# Designing an antibody against a MoaD/ThiS family protein

Let's begin with the surface our antibody is to cover, a patch of beta strands and neighboring loops where hydrophobic side chains lie among charged and polar ones. It belongs to a MoaD/ThiS family protein from Lentisphaera.

Here is the target: MNCYHLQYFSLLGDFTKKSSEALNSEAQSPEELYAEIEQIYSFSYDKDKFRVAINDEFSDWNTALNDGDRIVFIPPVAGG

And here is the starting antibody Fv: VH: EVQLQQSGPELVQPGASVKISCKTSGYTFTRYFMHWVKQSHGKSLEWIGGIIPEFGIPSYKQSFKDKATLTVDKSSSTAYMELNSLTSEDSAVYYCATKEDKYWGQGTLVTVSA VL: DILLTQSPAILSVSPGERVSFSCRASQSVYKNLHWFQQRINGSPRLLIEYANKLASGIPSRFSGSGSGTDFTLTINSVESEDIADYYCQQRVNEPITFGSGTKLEIK

Heavy-chain residues carry the prefix H:, light-chain residues L:, and target residues none. Numbering runs sequentially along each chain. Every structure and outcome we discuss is a computational prediction, and nothing has been measured.

We compare each variant with the working design, the best one so far. At first that is the starting antibody, which cannot be placed reliably on the target.

## 1. L:Y30L and L:N93S

We swap L:Y30L in CDR-L1 and L:N93S in CDR-L3, and predicted affinity falls. An aromatic ring gives way to a branched hydrocarbon, and an amide to a small hydroxyl. Neither antibody settles into a trustworthy position, so we have no contacts to explain the drop.

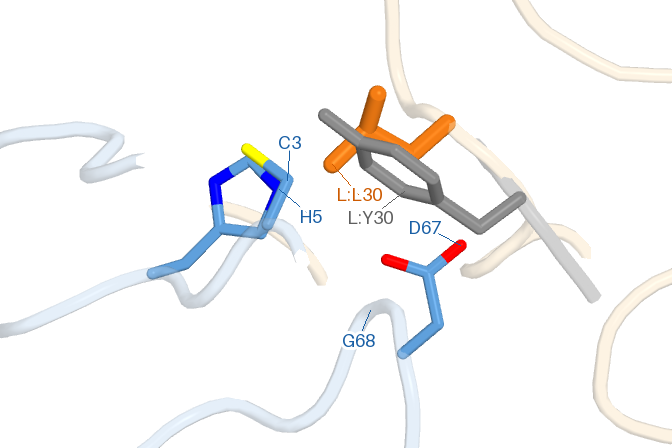
L:Y30L is shown with target C3, H5, D67 and G68, with the old side chain gray, the new one orange and the target's residues blue. Here and below, any dashes link polar atoms that lie close in one sampled model; only those that persist from model to model count as bonds in the text.

## 2. H:R31G and L:R91G

With H:R31G in CDR-H1 and L:R91G in CDR-L3, the variant is probably a poorer predicted binder. Replacing arginine with glycine removes positive charge and loosens the backbone. The placement remains uncertain, and we keep both arginines.

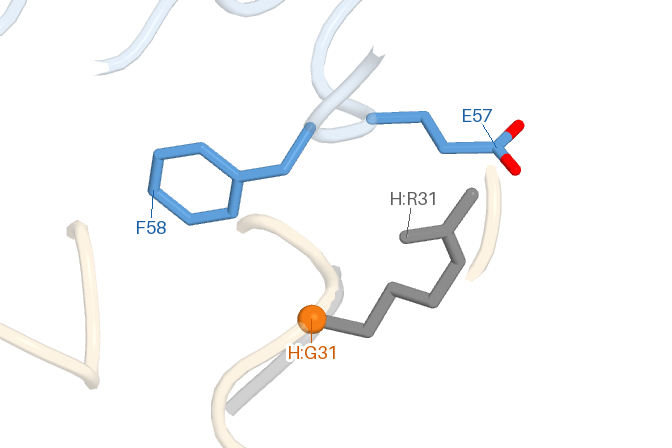
H:R31G is shown with target E57 and F58.

## 3. L:Y30F and L:V92Q

Pairing L:Y30F with L:V92Q is expected to hurt. CDR-L1 loses a hydroxyl but keeps its ring, while CDR-L3 trades a compact hydrophobic group for a longer, polar one. With no dependable complex, the cause stays open.

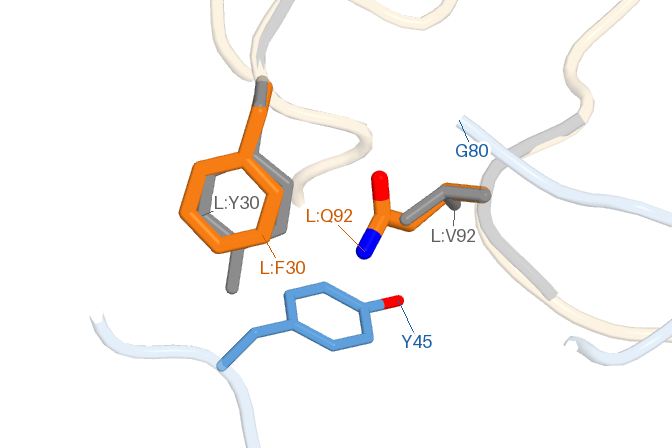
L:Y30F and L:V92Q are shown with target Y45 and G80, with the old binder laid onto the new pose.

## 4. H:F33W and H:E54D

Next come H:F33W in CDR-H1 and H:E54D in CDR-H2, giving what is expected to be a weaker binder. Both swaps are conservative, a larger ring and a shorter acid, and the antibody still finds no clear place to sit.

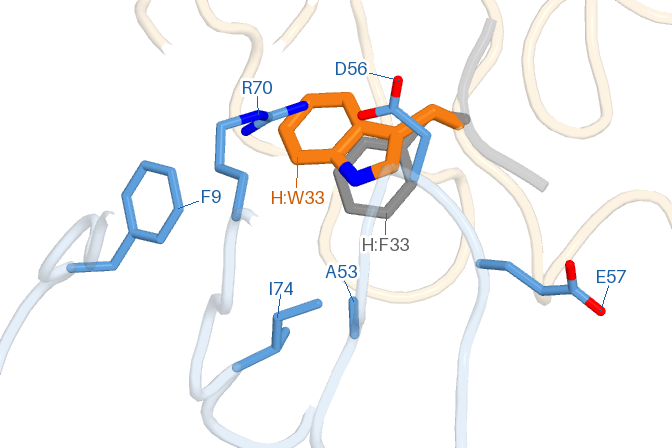
H:F33W is shown with target F9, A53, D56, E57, R70 and I74.

## 5. H:F33M and H:E100M

When we combine H:F33M in CDR-H1 with H:E100M in CDR-H3, predicted affinity falls. Flexible, hydrophobic methionines replace a rigid ring and a negative charge. The model is too uncertain to tell us why, and the starting antibody remains our working design.

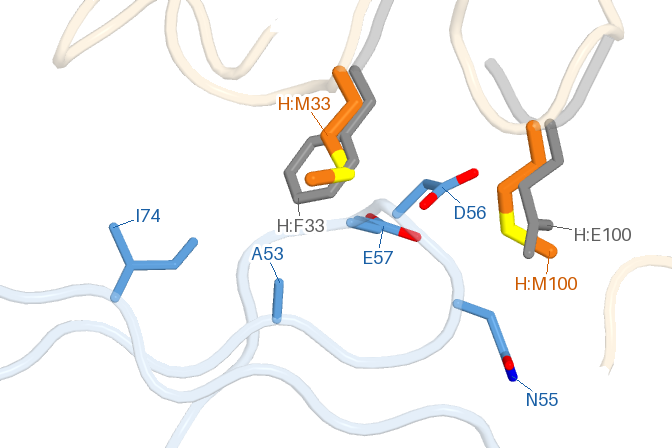
H:F33M and H:E100M are shown with target A53, N55, D56, E57 and I74.

## 6. H:Y32H and L:N52T

Now take H:Y32H in CDR-H1 and L:N52T in CDR-L2. This variant is expected to be a far stronger binder, and it becomes the working design.

For the first time we have a credible complex. H:H32 rests against target E57, while L:T52 makes no consistent contact. A smaller, polar ring may suit that acidic neighbor, but the threonine could be acting indirectly, so the credit belongs to the pair.

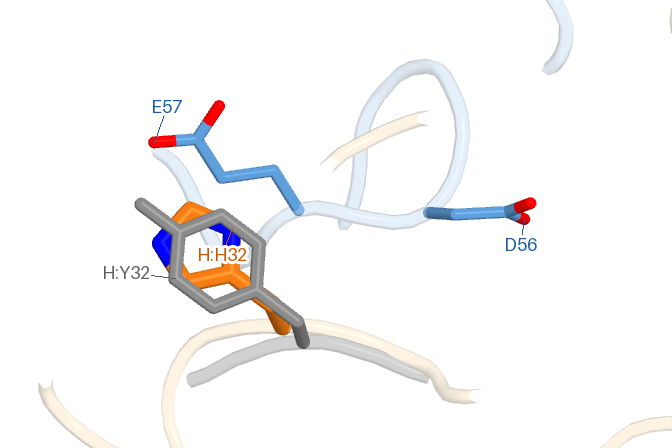
H:Y32H is shown with target D56 and E57.

## 7. H:F55I and H:E100V

The swaps H:F55I in CDR-H2 and H:E100V in CDR-H3 make a poorer predicted binder. The phenylalanine lies against target R51, F58, I74 and V77, whereas isoleucine reaches only I74 and V77. At H:100, glutamate sits against N55, but valine merely grazes N55 and E57.

Both replacements are shorter and branched, and lost coverage plausibly explains the result. We keep the earlier residues.

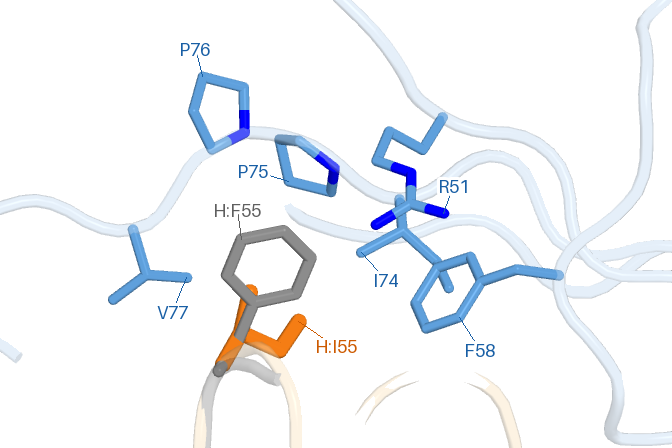
H:F55I is shown with target R51, F58, I74, P75, P76 and V77.

## 8. H:E100S and L:V92S

Here we place serines in both CDR3 loops, H:E100S and L:V92S, and predicted affinity falls. H:S100 hydrogen-bonds to the backbone of N55, where glutamate simply made contact. L:S92 likewise replaces valine's packing against target H5 with a hydrogen bond.

Elsewhere, H:R31 gains a bond to the F58 backbone and L:Y50 meets N55, but H:F55 loses V77. The added hydrogen bonds may not repay the lost packing, since polar groups must shed water to form them.

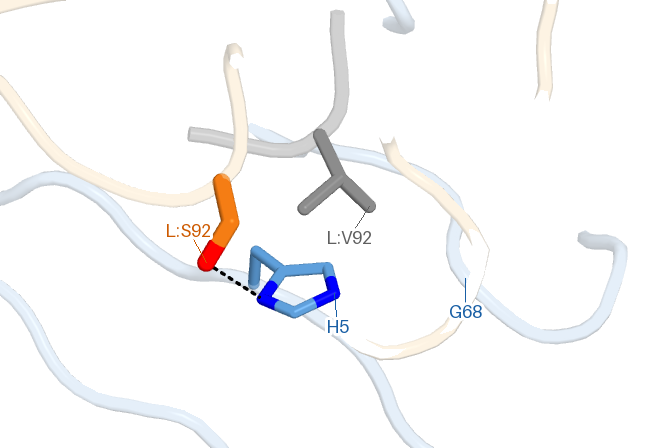
L:V92S is shown with target H5 and G68.

## 9. H:R31N and L:V92S

This time L:V92S accompanies H:R31N in CDR-H1, and the pair is expected to hurt badly. The antibody no longer has a reliable placement. In the working design, H:R31 lies along E57, forms a salt bridge with it and bonds backbone to backbone with F58.

Because the previous variant stayed in place with L:S92, suspicion falls on the short, neutral asparagine, which cannot supply that salt bridge.

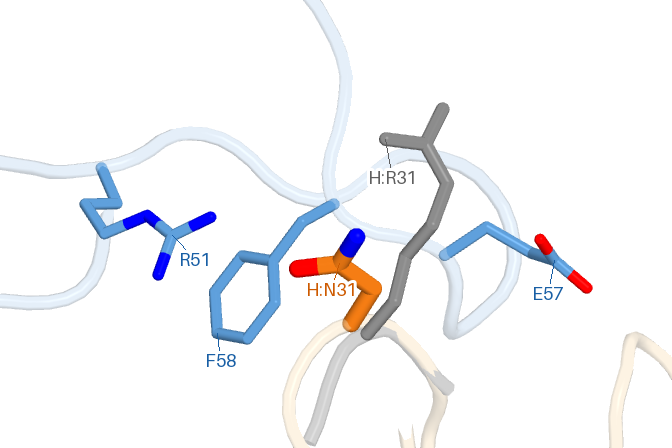
H:R31N is shown with target R51, E57 and F58.

## 10. H:E100N and L:Y30Q

With H:E100N in CDR-H3 and L:Y30Q in CDR-L1, predicted affinity rises, and we carry both forward. H:N100 turns contact with N55 into a hydrogen bond to its backbone. The tyrosine at L:30 lay against C3, H5 and G68; glutamine keeps C3 and G68, adds D67 and hydrogen-bonds to H5. L:N32 also gains a bond to the G68 backbone, and L:Y50 meets N55.

Amides may suit this polar stretch. But serine at H:100 made the same N55 bond in a poorer variant, so that bond alone is an unlikely explanation.

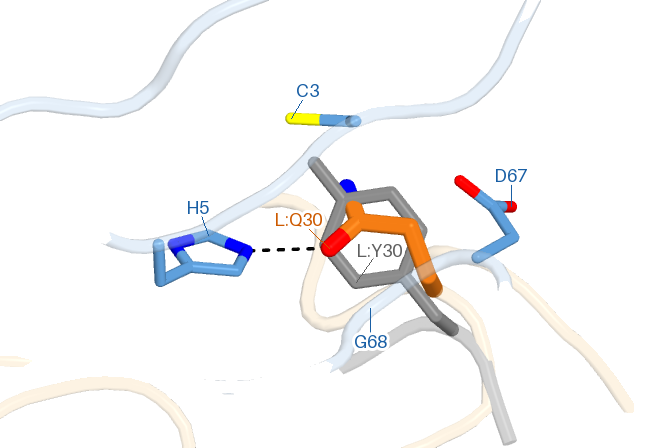
L:Y30Q is shown with target C3, H5, D67 and G68.

## 11. H:F33Y and L:R91E

Combining H:F33Y in CDR-H1 with L:R91E in CDR-L3 gives a far poorer predicted binder, whose position on the target becomes uncertain. H:F33 normally nestles among A53, D56, F58 and I74, with its backbone bonded to that of D56. An added hydroxyl could be hard to accommodate there.

L:R91 only brushes R70, and reversing its charge might look attractive, yet the pair fails. We cannot separate the two effects.

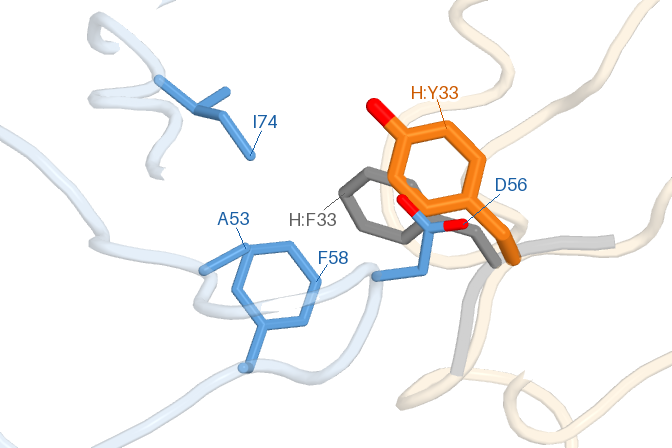
H:F33Y is shown with target A53, D56, F58 and I74, with the variant laid onto the earlier design's pose.

## 12. H:E54D and L:I96M

Our next variant, H:E54D in CDR-H2 with L:I96M in CDR-L3, is expected to be a weaker binder. Aspartate preserves glutamate's salt bridge to R51 but loses its contact with F58. Methionine reaches R70, where isoleucine had no lasting contact with the target.

Glutamate's extra length may therefore matter as well as its charge, although methionine could carry a cost of its own.

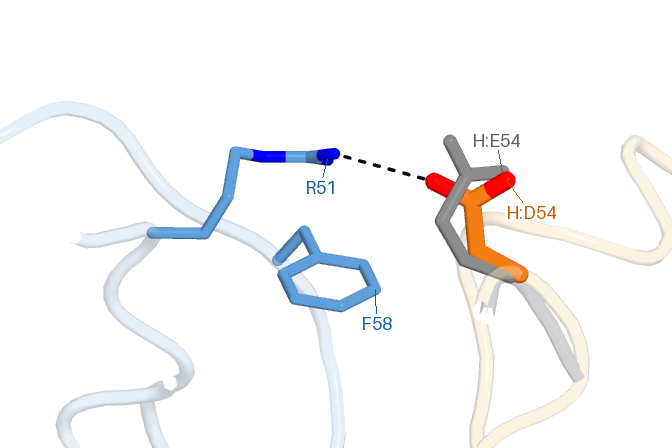
H:E54D is shown with target R51 and F58.

## 13. H:G56S and L:R91H

The pair H:G56S in CDR-H2 and L:R91H in CDR-L3 is expected to help, and it joins the working design. Neither residue at H:56 engages the target steadily. At L:91, a glancing encounter with R70 becomes close packing, with hydrogen bonds from both the histidine's side chain and its backbone.

H:N100 switches its bond from N55 to R70, while L:Q30 lets go of D67 and G68. A largely neutral histidine is plausibly a better neighbor for R70 than another arginine, though the serine may contribute too.

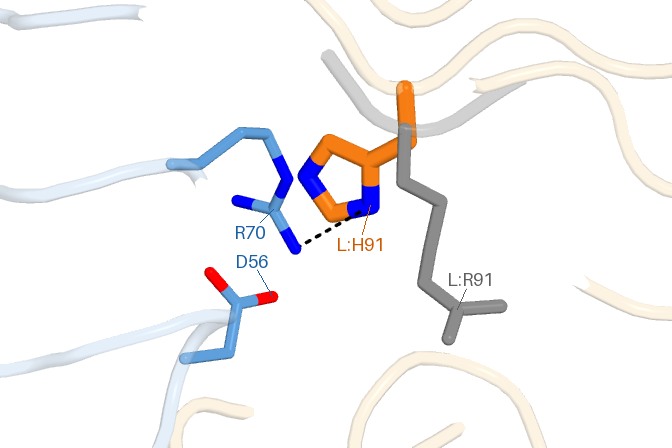
L:R91H is shown with target D56 and R70.

## 14. L:Q30R and L:E94D

After L:Q30R in CDR-L1 and L:E94D in CDR-L3, predicted affinity is essentially unchanged. Arginine keeps the contact with C3 but loses glutamine's hydrogen bond to H5. Either acid at L:94 only skims Q7, and H:N100 regains its bond to the N55 backbone.

These positions may be tolerant, or the changes may cancel. We leave the working design as it is.

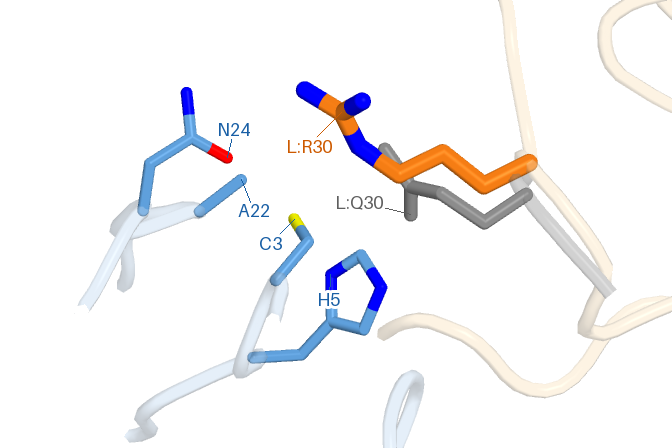
L:Q30R is shown with target C3, H5, A22 and N24.

## 15. H:R31K and L:H91Q

Swapping H:R31K in CDR-H1 and L:H91Q in CDR-L3 yields a poorer predicted binder. Lysine keeps the E57 packing and salt bridge and the backbone pairing with F58, but lacks arginine's side-chain bond to the F58 backbone. Glutamine gives up histidine's hold on R70, making only light contact with it and D56.

The bond from H:N100 to R70 and the salt bridge from H:E54 to R51 also disappear. Renewed contacts from L:Q30 to D67 and G68, and from L:Y50 to N55, apparently cannot compensate.

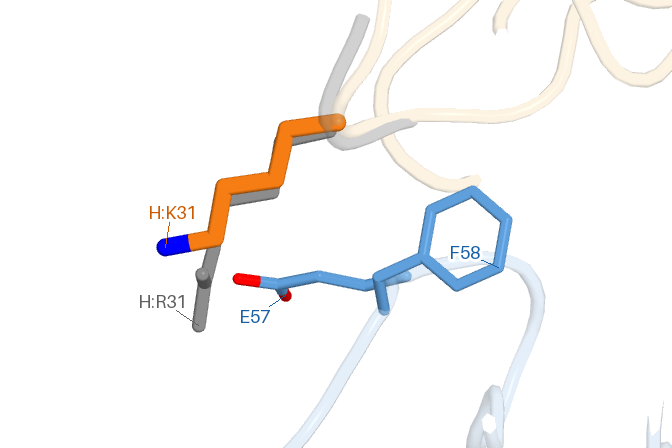
H:R31K is shown with target E57 and F58.

## 16. L:Q30Y and L:H91R

Now we restore two starting residues with L:Q30Y and L:H91R, and predicted affinity falls sharply. Tyrosine lies against C3, H5 and G68, giving up the hydrogen bond to H5. Arginine scarcely reaches R70, and both L:91 and H:N100 lose their bonds to it.

L:E94 now meets R70 in a salt bridge, and H:N100 bonds to the N55 backbone. Even so, replacing histidine's bonds with a like charge near R70 seems the likeliest cost.

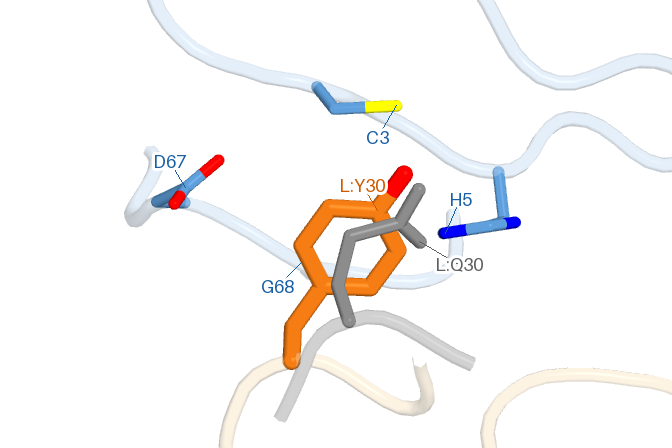
L:Q30Y is shown with target C3, H5, D67 and G68.

## 17. H:D101F and L:Q30Y

With H:D101F in CDR-H3 alongside L:Q30Y in CDR-L1, we get a better predicted binder and adopt both swaps. Tyrosine trades the hydrogen bond to H5 for broader packing across C3, H5 and A22, and neighboring L:K31 gains a salt bridge to D67.

H:101 has no persistent target contact before or after, so any effect there is presumably indirect. Tyrosine's presence here also strengthens our suspicion that L:H91R drove the previous drop.

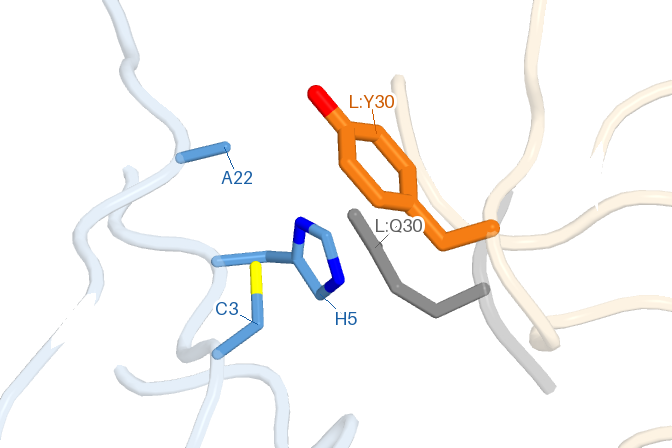
L:Q30Y is shown with target C3, H5 and A22.

## 18. H:N100D and L:N32Y

Together, H:N100D in CDR-H3 and L:N32Y in CDR-L1 are expected to make a much weaker binder. Aspartate converts the hydrogen bond with R70 into a salt bridge, but brings its negative charge close to D56. Tyrosine keeps asparagine's bond to the G68 backbone, adds one to the D69 backbone and presses against both residues.

Repulsion from D56 may outweigh these gains, or the bulky ring may strain the fit. We keep both asparagines.

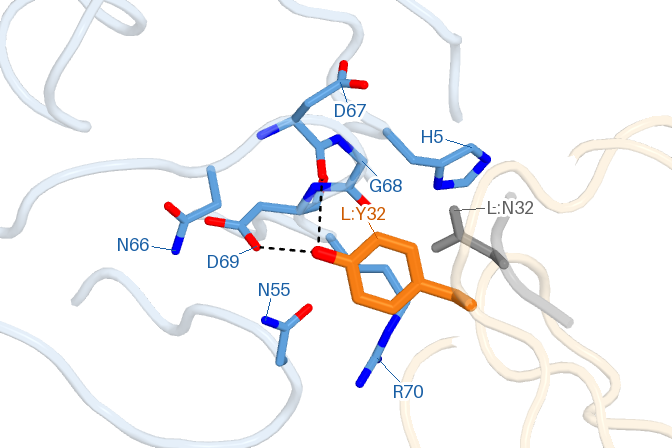
L:N32Y is shown with target H5, N55, N66, D67, G68, D69 and R70.

## What this target wants from a binder

The best design overall is variant 17: VH: EVQLQQSGPELVQPGASVKISCKTSGYTFTRHFMHWVKQSHGKSLEWIGGIIPEFSIPSYKQSFKDKATLTVDKSSSTAYMELNSLTSEDSAVYYCATKNFKYWGQGTLVTVSA VL: DILLTQSPAILSVSPGERVSFSCRASQSVYKNLHWFQQRINGSPRLLIEYATKLASGIPSRFSGSGSGTDFTLTINSVESEDIADYYCQQHVNEPITFGSGTKLEIK

It carries H:Y32H, H:G56S, H:E100N, H:D101F, L:N52T and L:R91H, with L:30 back at its original tyrosine. It is expected to be a far stronger binder than the start, and its interface is modelled with confidence.

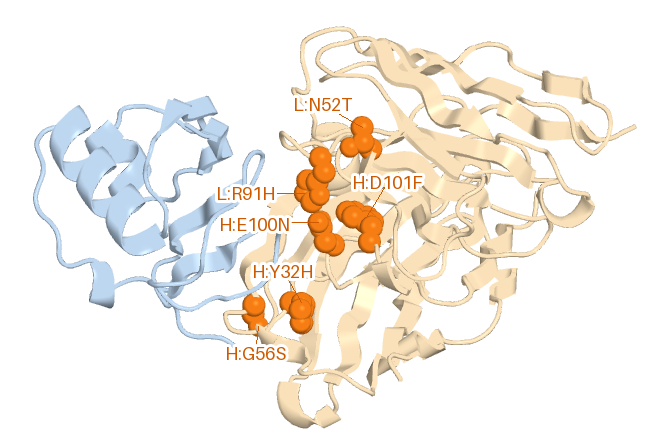
The whole final complex is shown with the target pale blue, the binder pale orange and the side chains that differ from the start as orange spheres.

Since the swaps came in pairs, our preferences for single residues are inferences. The predictions favor phenylalanines at H:33 and H:55, which join H:I52 in covering the hydrophobic patch around F58 and I74. Beside them, they favor long side chains of complementary charge, H:R31 for E57 and H:E54 for R51. Histidines complete this region, with H:H32 against E57 and H:H35 bonded to D56.

Around R70, the predictions favor neutral hydrogen-bonding partners, L:H91 and H:N100. The rest of the light-chain footprint comes from L:Y30 and L:V92 against H5, L:K31 paired with D67, L:N32 bonded to the G68 backbone and L:Y50 bonded to N55. L:30 appears the more forgiving position.

The predictions argue against altering the two phenylalanines, removing the positive charge at H:31, putting a charge at L:91 or placing an acid at H:100 beside D56. They also caution against small polar residues that trade away packing, and against extra bulk at L:32, even when those swaps add hydrogen bonds.